# A helical minibinder against a Shewanella SH3 domain-containing protein

The binder covers a largely hydrophobic surface on an SH3 domain-containing protein from Shewanella, running along the target's N-terminal helical stretch and across neighbouring strands and loops. Structures and outcomes here are all computed, so any effect on binding, however plausible, is only a prediction.

Target sequence: MPLLVGSILIVFQQNYEHITAHLSKAKDVESLKTLVTNGNILSISGNWAVVTTNSLNFRKEAGLSSTILANLKLGEPVEVIDDMGQDWLYVRAMIDDEIKSGWIHKDYVVSIKPSPRKSN

Starting binder, 67 residues: DNEANLSFEEQVARLEQYLQIGRIFFELVKKEKDKESKEALDYIKVMLSYLKRAIKIDKRIMKILNQ

Folding the sequences together gives this model.
């Protein structure tokens, strides 16, 4: 199945390139609209990360001995509220259709960059 | 998630987020020694899920930009 995976990656790359060009155009329009409306950028971006392991412990407190409240799934986005420690993130995540706050180990997530504006 | 109810600015931000997540998993697939391992296939599933969401928003944004 290596040929199938290779074809899927090519399809992803082609779509990624096309959509990225559209995104650039849309961001140019967004910047012009913001400038015309109020002359400043009024953008609030959350600090987000995505889970890169199949089951990530969501804990009551920072620490490996802390109570596990839930498990986060591969590909699940989380909002980073606080990065207090070297190893731990305090995050907001969707747990059983409710937003809850808790701690995760930062080794198992990858940061998602905020959406930068082209102008200002 | 009903992206049709989002403002233009929110749709642009959501599109960029979905592309970033998709790209993260694309790179994870490329790093796997065995592209047919369970790990690689799980990464591919996530990558494609976010690509599908991105394509949907992109079509909506392009309709707006082409008006």
């Amino acid at each position: 199945m290596p040929l199938l995976v290779g074809s899927i990656l090519i399809v992803f790359q082609q779509n990624y390139e096309h959509i990225t060009a559209h995104l650039s155009k849309a961001k140019d329009v967004e910047s012009l609209k913001t400038l015309v409306t109020n002359g400043n950028i009024l953008s609030i971006s959350g600090n987000w990360a995505v889970v890169t392991t199949n089951s990530l412990n969501f804990r009551k407190e920072a620490g490996l001995s802390s109570t596990i409240l839930a498990n986060l799934k591969l590909g699940e986005p989380v909002e980073v509220i606080d990065d207090m420690g070297q190893d731990w993130l305090y995050v907001r995540a969707m747990i059983d259709d409710e937003i809850k706050s808790g701690w995760i180990h930062k080794d198992y997530v990858v940061s998602i960059k905020p959406s930068p504006r082209k102008s200002n | 998630d009903n992206e049709a109810n989002l403002s233009f600015e929110e749709q642009v931000a959501r599109l960029e987020q979905y592309l970033q997540i998709g790209r993260i998993f694309f790179e994870l697939v490329k790093k796997e020694k065995d592209k047919e391992s369970k790990e690689a296939l799980d990464y591919i599933k996530v990558m494609l899920s976010y690509l599908k969401r991105a394509i949907k928003i992109d079509k909506r944004i392009m309709k707006i930009l082409n008006q």

The binder presents two helices joined by a loop. Helix 1 lies against both the target's helical stretch and its strands, while helix 2 follows the helical stretch and also touches target Leu74 and Gly75. Each step makes one or more substitutions in the parent, the best design so far, and is compared with it.

## Along the two helices

The first step combines Glu9Lys, Glu36Phe and Leu51Met, and the variant is far inferior by the score. In the parent, Glu9 forms a salt bridge with target Lys33, Glu36 hydrogen-bonds to the backbone of target Met1, and Leu51 rests on target Phe12 and Asn15. The variant cannot be placed reliably on the target. Reversing the charge beside Lys33 may contribute, but the three effects cannot be separated.

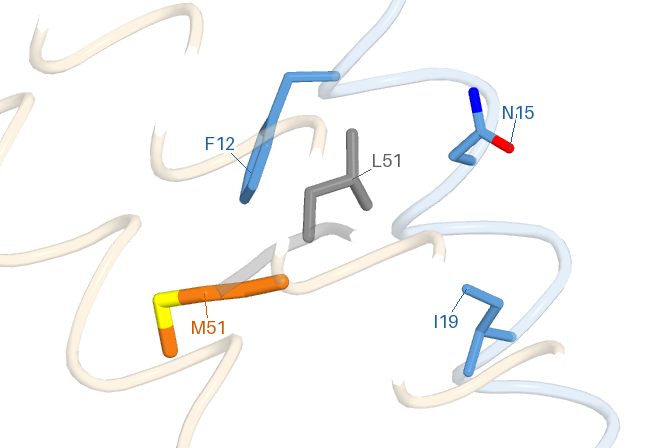
Leu51Met, overlaid on the parent's pose, near target Phe12, Asn15 and Ile19, with the old side chain gray, the new one orange and target residues blue. In every panel, a dashed line is a polar contact in that particular model; a bond that most other predictions lack is treated as absent in the text.

Gln17Met, in helix 1, is superior by the score and becomes the parent. Glutamine touches target Ile112; methionine keeps that contact and also reaches target Trp48. A flexible, nonpolar side chain probably suits this aromatic and aliphatic patch better than an amide does.

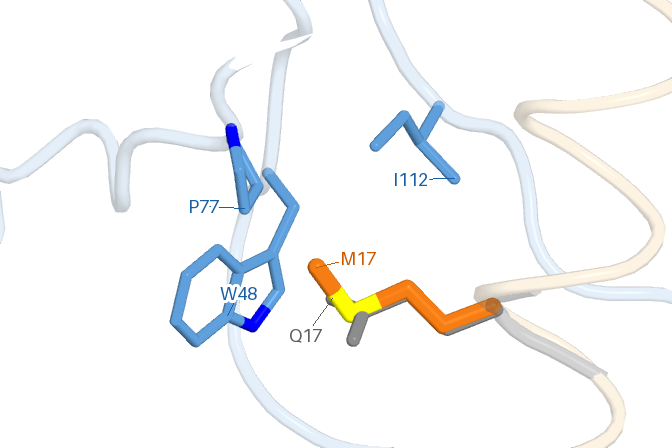
Gln17Met with target Trp48, Pro77 and Ile112.

Leu51Tyr, in helix 2, leaves the score about level, so leucine stays. The ring keeps target Phe12 and exchanges target Asn15 for Tyr16, with some contacts shifting along helix 1. There seems to be room for an aromatic group, but no net reward.

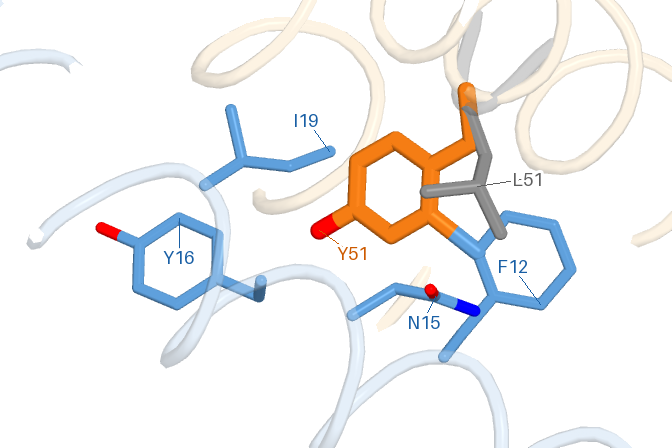
Leu51Tyr with target Phe12, Asn15, Tyr16 and Ile19.

One turn away, Leu48Phe also ties with the parent and is not kept. Leucine lies against target Ile8, and phenylalanine extends to target Val11 as well. Covering more hydrophobic surface here brings no evident benefit.

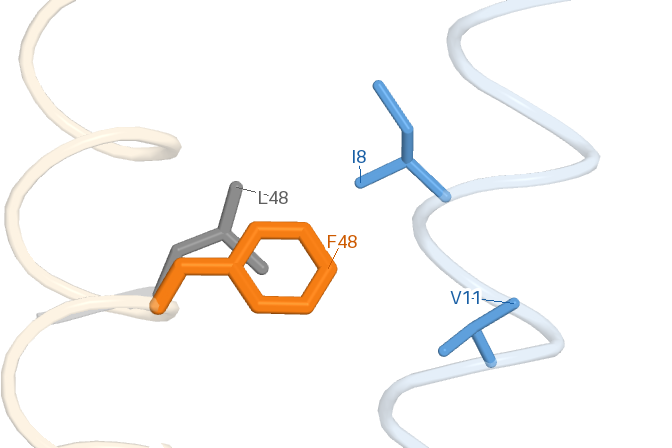
Leu48Phe with target Ile8 and Val11.

With Arg23His in helix 1, the score hardly moves, and arginine remains. Histidine preserves the packing against target Tyr16 and adds target Phe12, suggesting that this aromatic patch does not specifically require arginine.

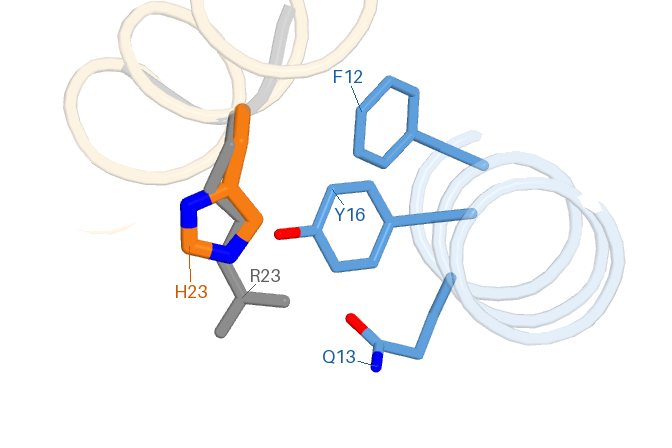
Arg23His with target Phe12, Gln13 and Tyr16.

The next step joins Glu16Asp, Leu48Ile and Leu51Phe, giving a design inferior by the score. Asp16 retains the salt bridge to target Lys27 and hydrogen-bonds to target Ser115, but leaves target Ile44. Ile48 only grazes target Ile8, while Phe51 adds target Ile19 to leucine's contacts. Binder Gln20 also trades packing on target Ile112 for hydrogen bonds. With such mixed changes, no single substitution can be blamed.

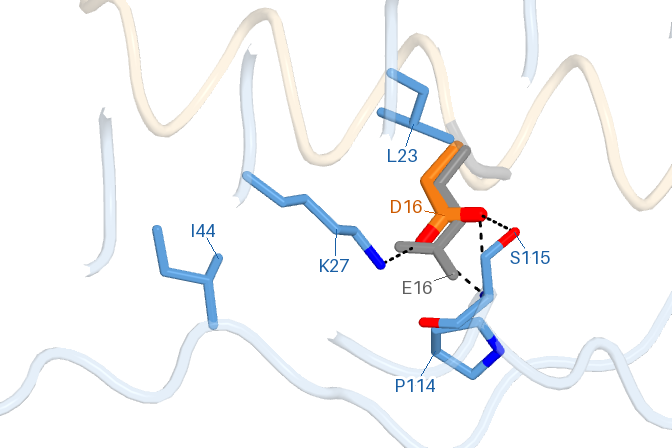
Glu16Asp with target Leu23, Lys27, Ile44, Pro114 and Ser115.

## The face opposite the target's helices

Phe26Ala proves superior by the score and is carried forward. The phenylalanine in helix 1 contacts target Leu9 and Phe12, whereas alanine touches only Phe12. The start of the helix also shifts: binder Phe8 and Glu9 stop packing against target Glu30, and binder Val12 meets target Leu42. Removing the ring may let the helix settle more comfortably, though the contacts alone do not explain the gain.

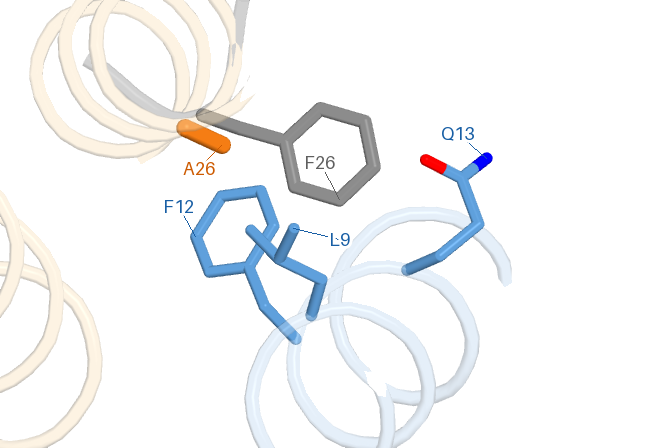
Phe26Ala with target Leu9, Phe12 and Gln13.

By the score, Val12Ile is inferior, and valine stays. Valine touches target Leu42, while isoleucine lies against target Leu23, Ala26 and Lys27 instead. The extra methylene may favor a different seating of helix 1, whose broader contact is not a better fit.

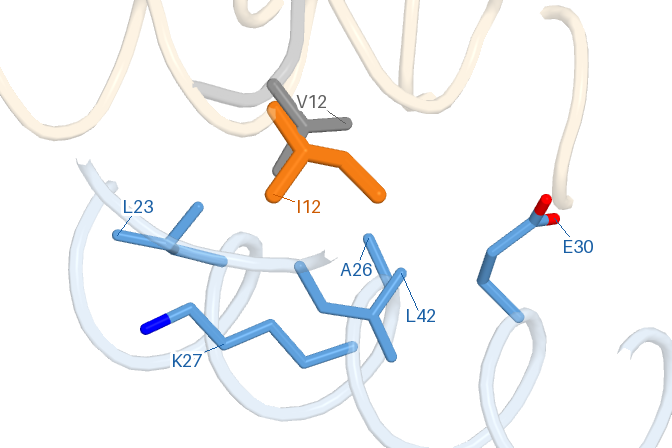
Val12Ile with target Leu23, Ala26, Lys27, Glu30 and Leu42.

Together, Arg23Lys, Glu32Ala and Asp58His yield a design superior by the score, which becomes the parent. Lys23 lies on target Phe12 and Tyr16, as arginine did, and loop position 32 has no stable target contact in either form. His58, in helix 2, keeps aspartate's packing with target Ile19 and His22 and its hydrogen bond to His22. Elsewhere, binder Glu16 gains a hydrogen bond to target Ser115, and binder Glu9 no longer sits near the like charge of target Glu30. Those adjustments may help, but the credit belongs to the combination.

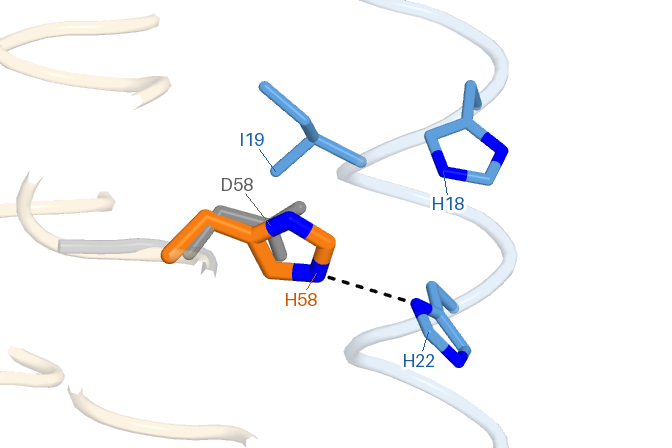
Asp58His with target His18, Ile19 and His22.

## The N-terminal loop and helix 2

Ala4Glu makes no appreciable difference to the score and is dropped. Neither side chain in this N-terminal loop maintains contact with the target, so the added charge presumably faces solvent.

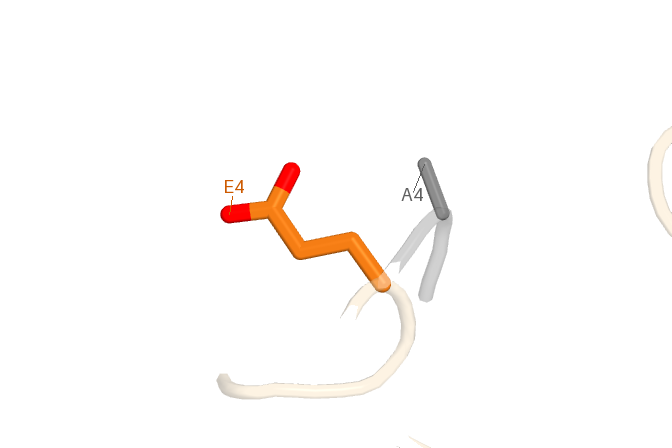
Ala4Glu, with no target residue close enough to be drawn.

Tyr50Ile comes out inferior by the score. Tyrosine packs against target Gly75 and hydrogen-bonds to its backbone, while isoleucine has no lasting target contact. Glycine leaves its backbone accessible, and the long, hydroxyl-tipped ring seems well suited to reach it. The parent keeps tyrosine.

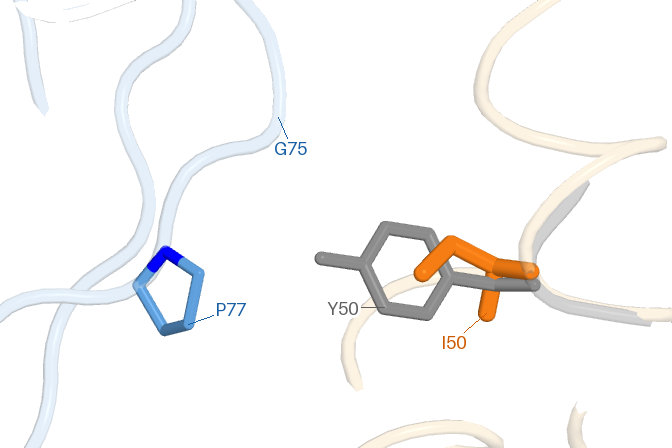
Tyr50Ile with target Gly75 and Pro77.

A step combining Ala40Gly, Val46Ser and His58Leu is inferior by a large margin. Position 40 makes no persistent target contact either way, although glycine can destabilize a helix. Val46 covers target Leu74 and Gly75, whereas serine scarcely reaches Leu74. Leu58 retains target Ile19 but loses both the packing and the hydrogen bond with target His22. Any of these could contribute, and none is tested alone.

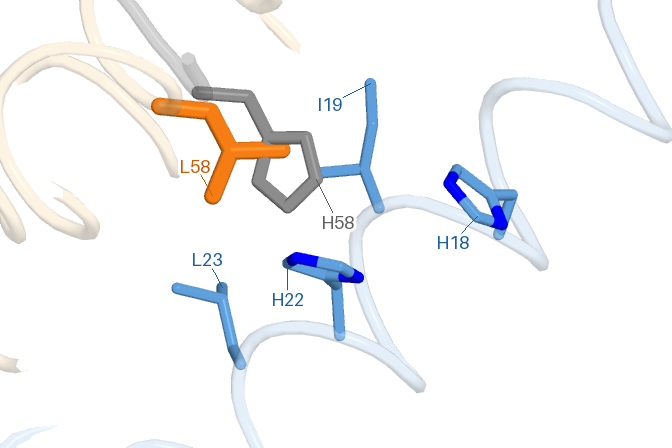
His58Leu with target His18, Ile19, His22 and Leu23.

## Around target Ile19 and His22

Leu15Phe, in helix 1, gives a variant inferior to the parent by the score. Both side chains contact target Ile19 and Leu23, but with the ring, binder Glu16 loses its hydrogen bond to the target Ser115 backbone, Gln20 its bond to target Tyr16, and Lys23 its packing on target Phe12. The added bulk probably nudges the helix out of position.

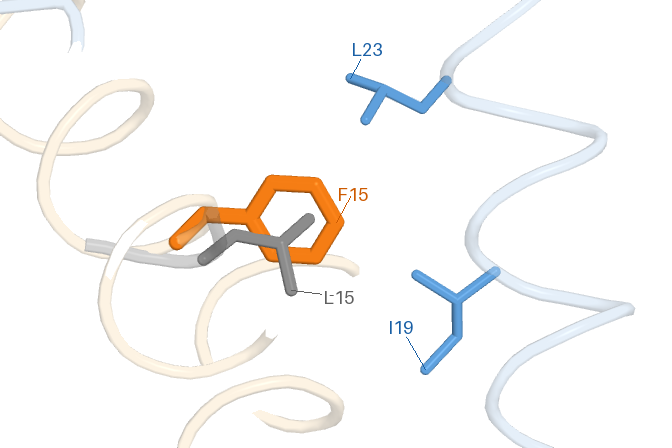
Leu15Phe with target Ile19 and Leu23.

The score is essentially unchanged by Met62Leu, and methionine is retained. Either residue rests on target His22, so this end of helix 2 appears to accept both nonpolar shapes.

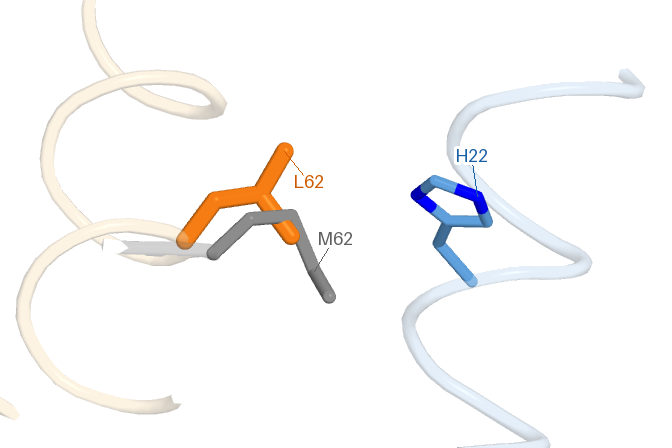
Met62Leu with target His22.

## The connecting loop and the hydrophobic face

Glu36Asp scores on a par with the parent and is not adopted. Both acids touch target Met1, and the length of the side chain seems to matter little in this loop.

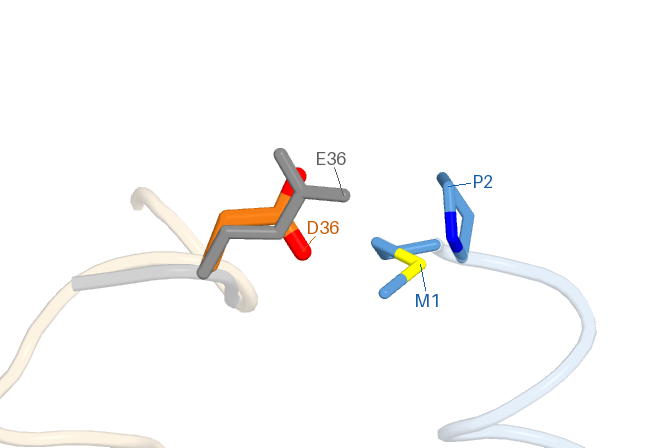
Glu36Asp with target Met1 and Pro2.

For Leu19Glu, the result is inferior by the score. Leucine in helix 1 packs against target Tyr16 and Ile19. Glutamate keeps Tyr16 and forms a salt bridge with target Arg117, but gives up Ile19, and hydrogen bonds from binder Glu16 to target Ser115 and from binder Gln20 to target Tyr16 are lost. The ion pair apparently cannot pay for putting a charge on this hydrophobic patch.

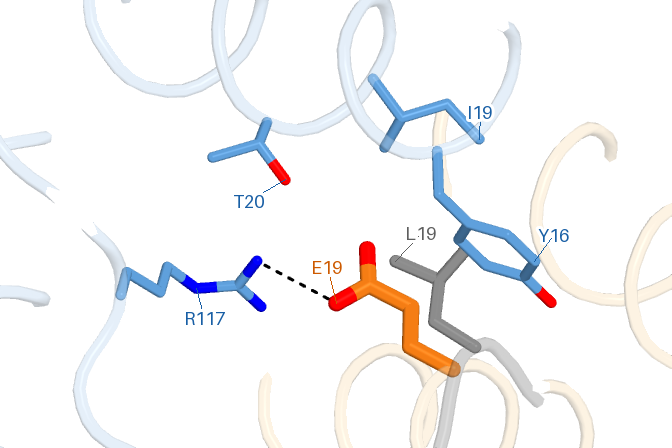
Leu19Glu with target Tyr16, Ile19, Thr20 and Arg117.

Leu48His is about equal to the parent by the score, so leucine stays. Histidine lets go of target Ile8, which binder Met47 now touches. That compensation, together with the neutral phenylalanine result, suggests that position 48 is a tolerant edge of the interface.

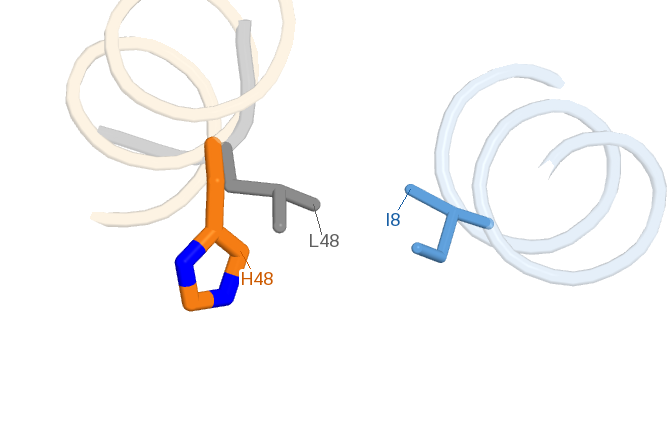
Leu48His with target Ile8.

## What the target wants from a binder

The best design carries Gln17Met, Phe26Ala, Arg23Lys, Glu32Ala and Asp58His. It is far superior to the start by the score, and its interface is predicted with confidence.

Final binder: DNEANLSFEEQVARLEMYLQIGKIFAELVKKAKDKESKEALDYIKVMLSYLKRAIKIHKRIMKILNQ

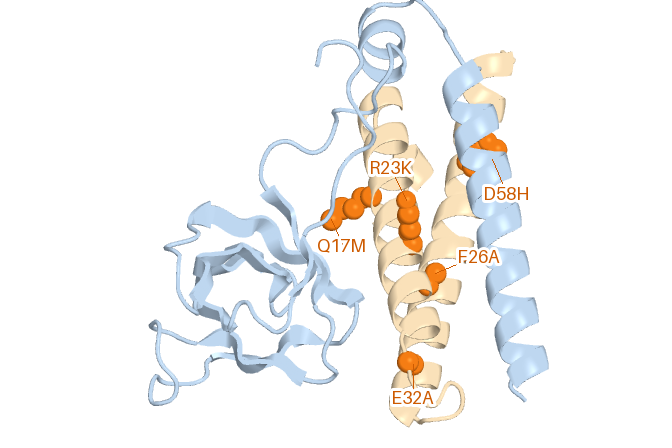
The final complex, with the target pale blue, the binder pale orange and side chains that differ from the start as orange spheres.

The predictions favor nonpolar side chains of well-matched size along helix 1: leucines at binder positions 15 and 19 against target Tyr16, Ile19 and Leu23, methionine at 17 by target Trp48, and small residues at 12 and 26. Binder Ile21, Ile24 and Phe25 cover the strand surface around target Val50, and Ile44 and Met47 meet the target's first helix, although none of these is varied.

Polar groups appear best placed where they find a partner: binder Tyr50 at the target Gly75 backbone, Glu16 at target Ser115, Gln20 at target Tyr16, and His58 at target His22. Of these, only Tyr50 is tested alone. Binder positions 4, 23, 36, 48, 51 and 62 tolerate the single substitutions tried.

The predictions disfavor extra bulk at binder positions 12, 15 and 26, an acid at 19, and a shorter aliphatic residue in place of Tyr50. On this surface, an added contact or salt bridge does not by itself improve the design.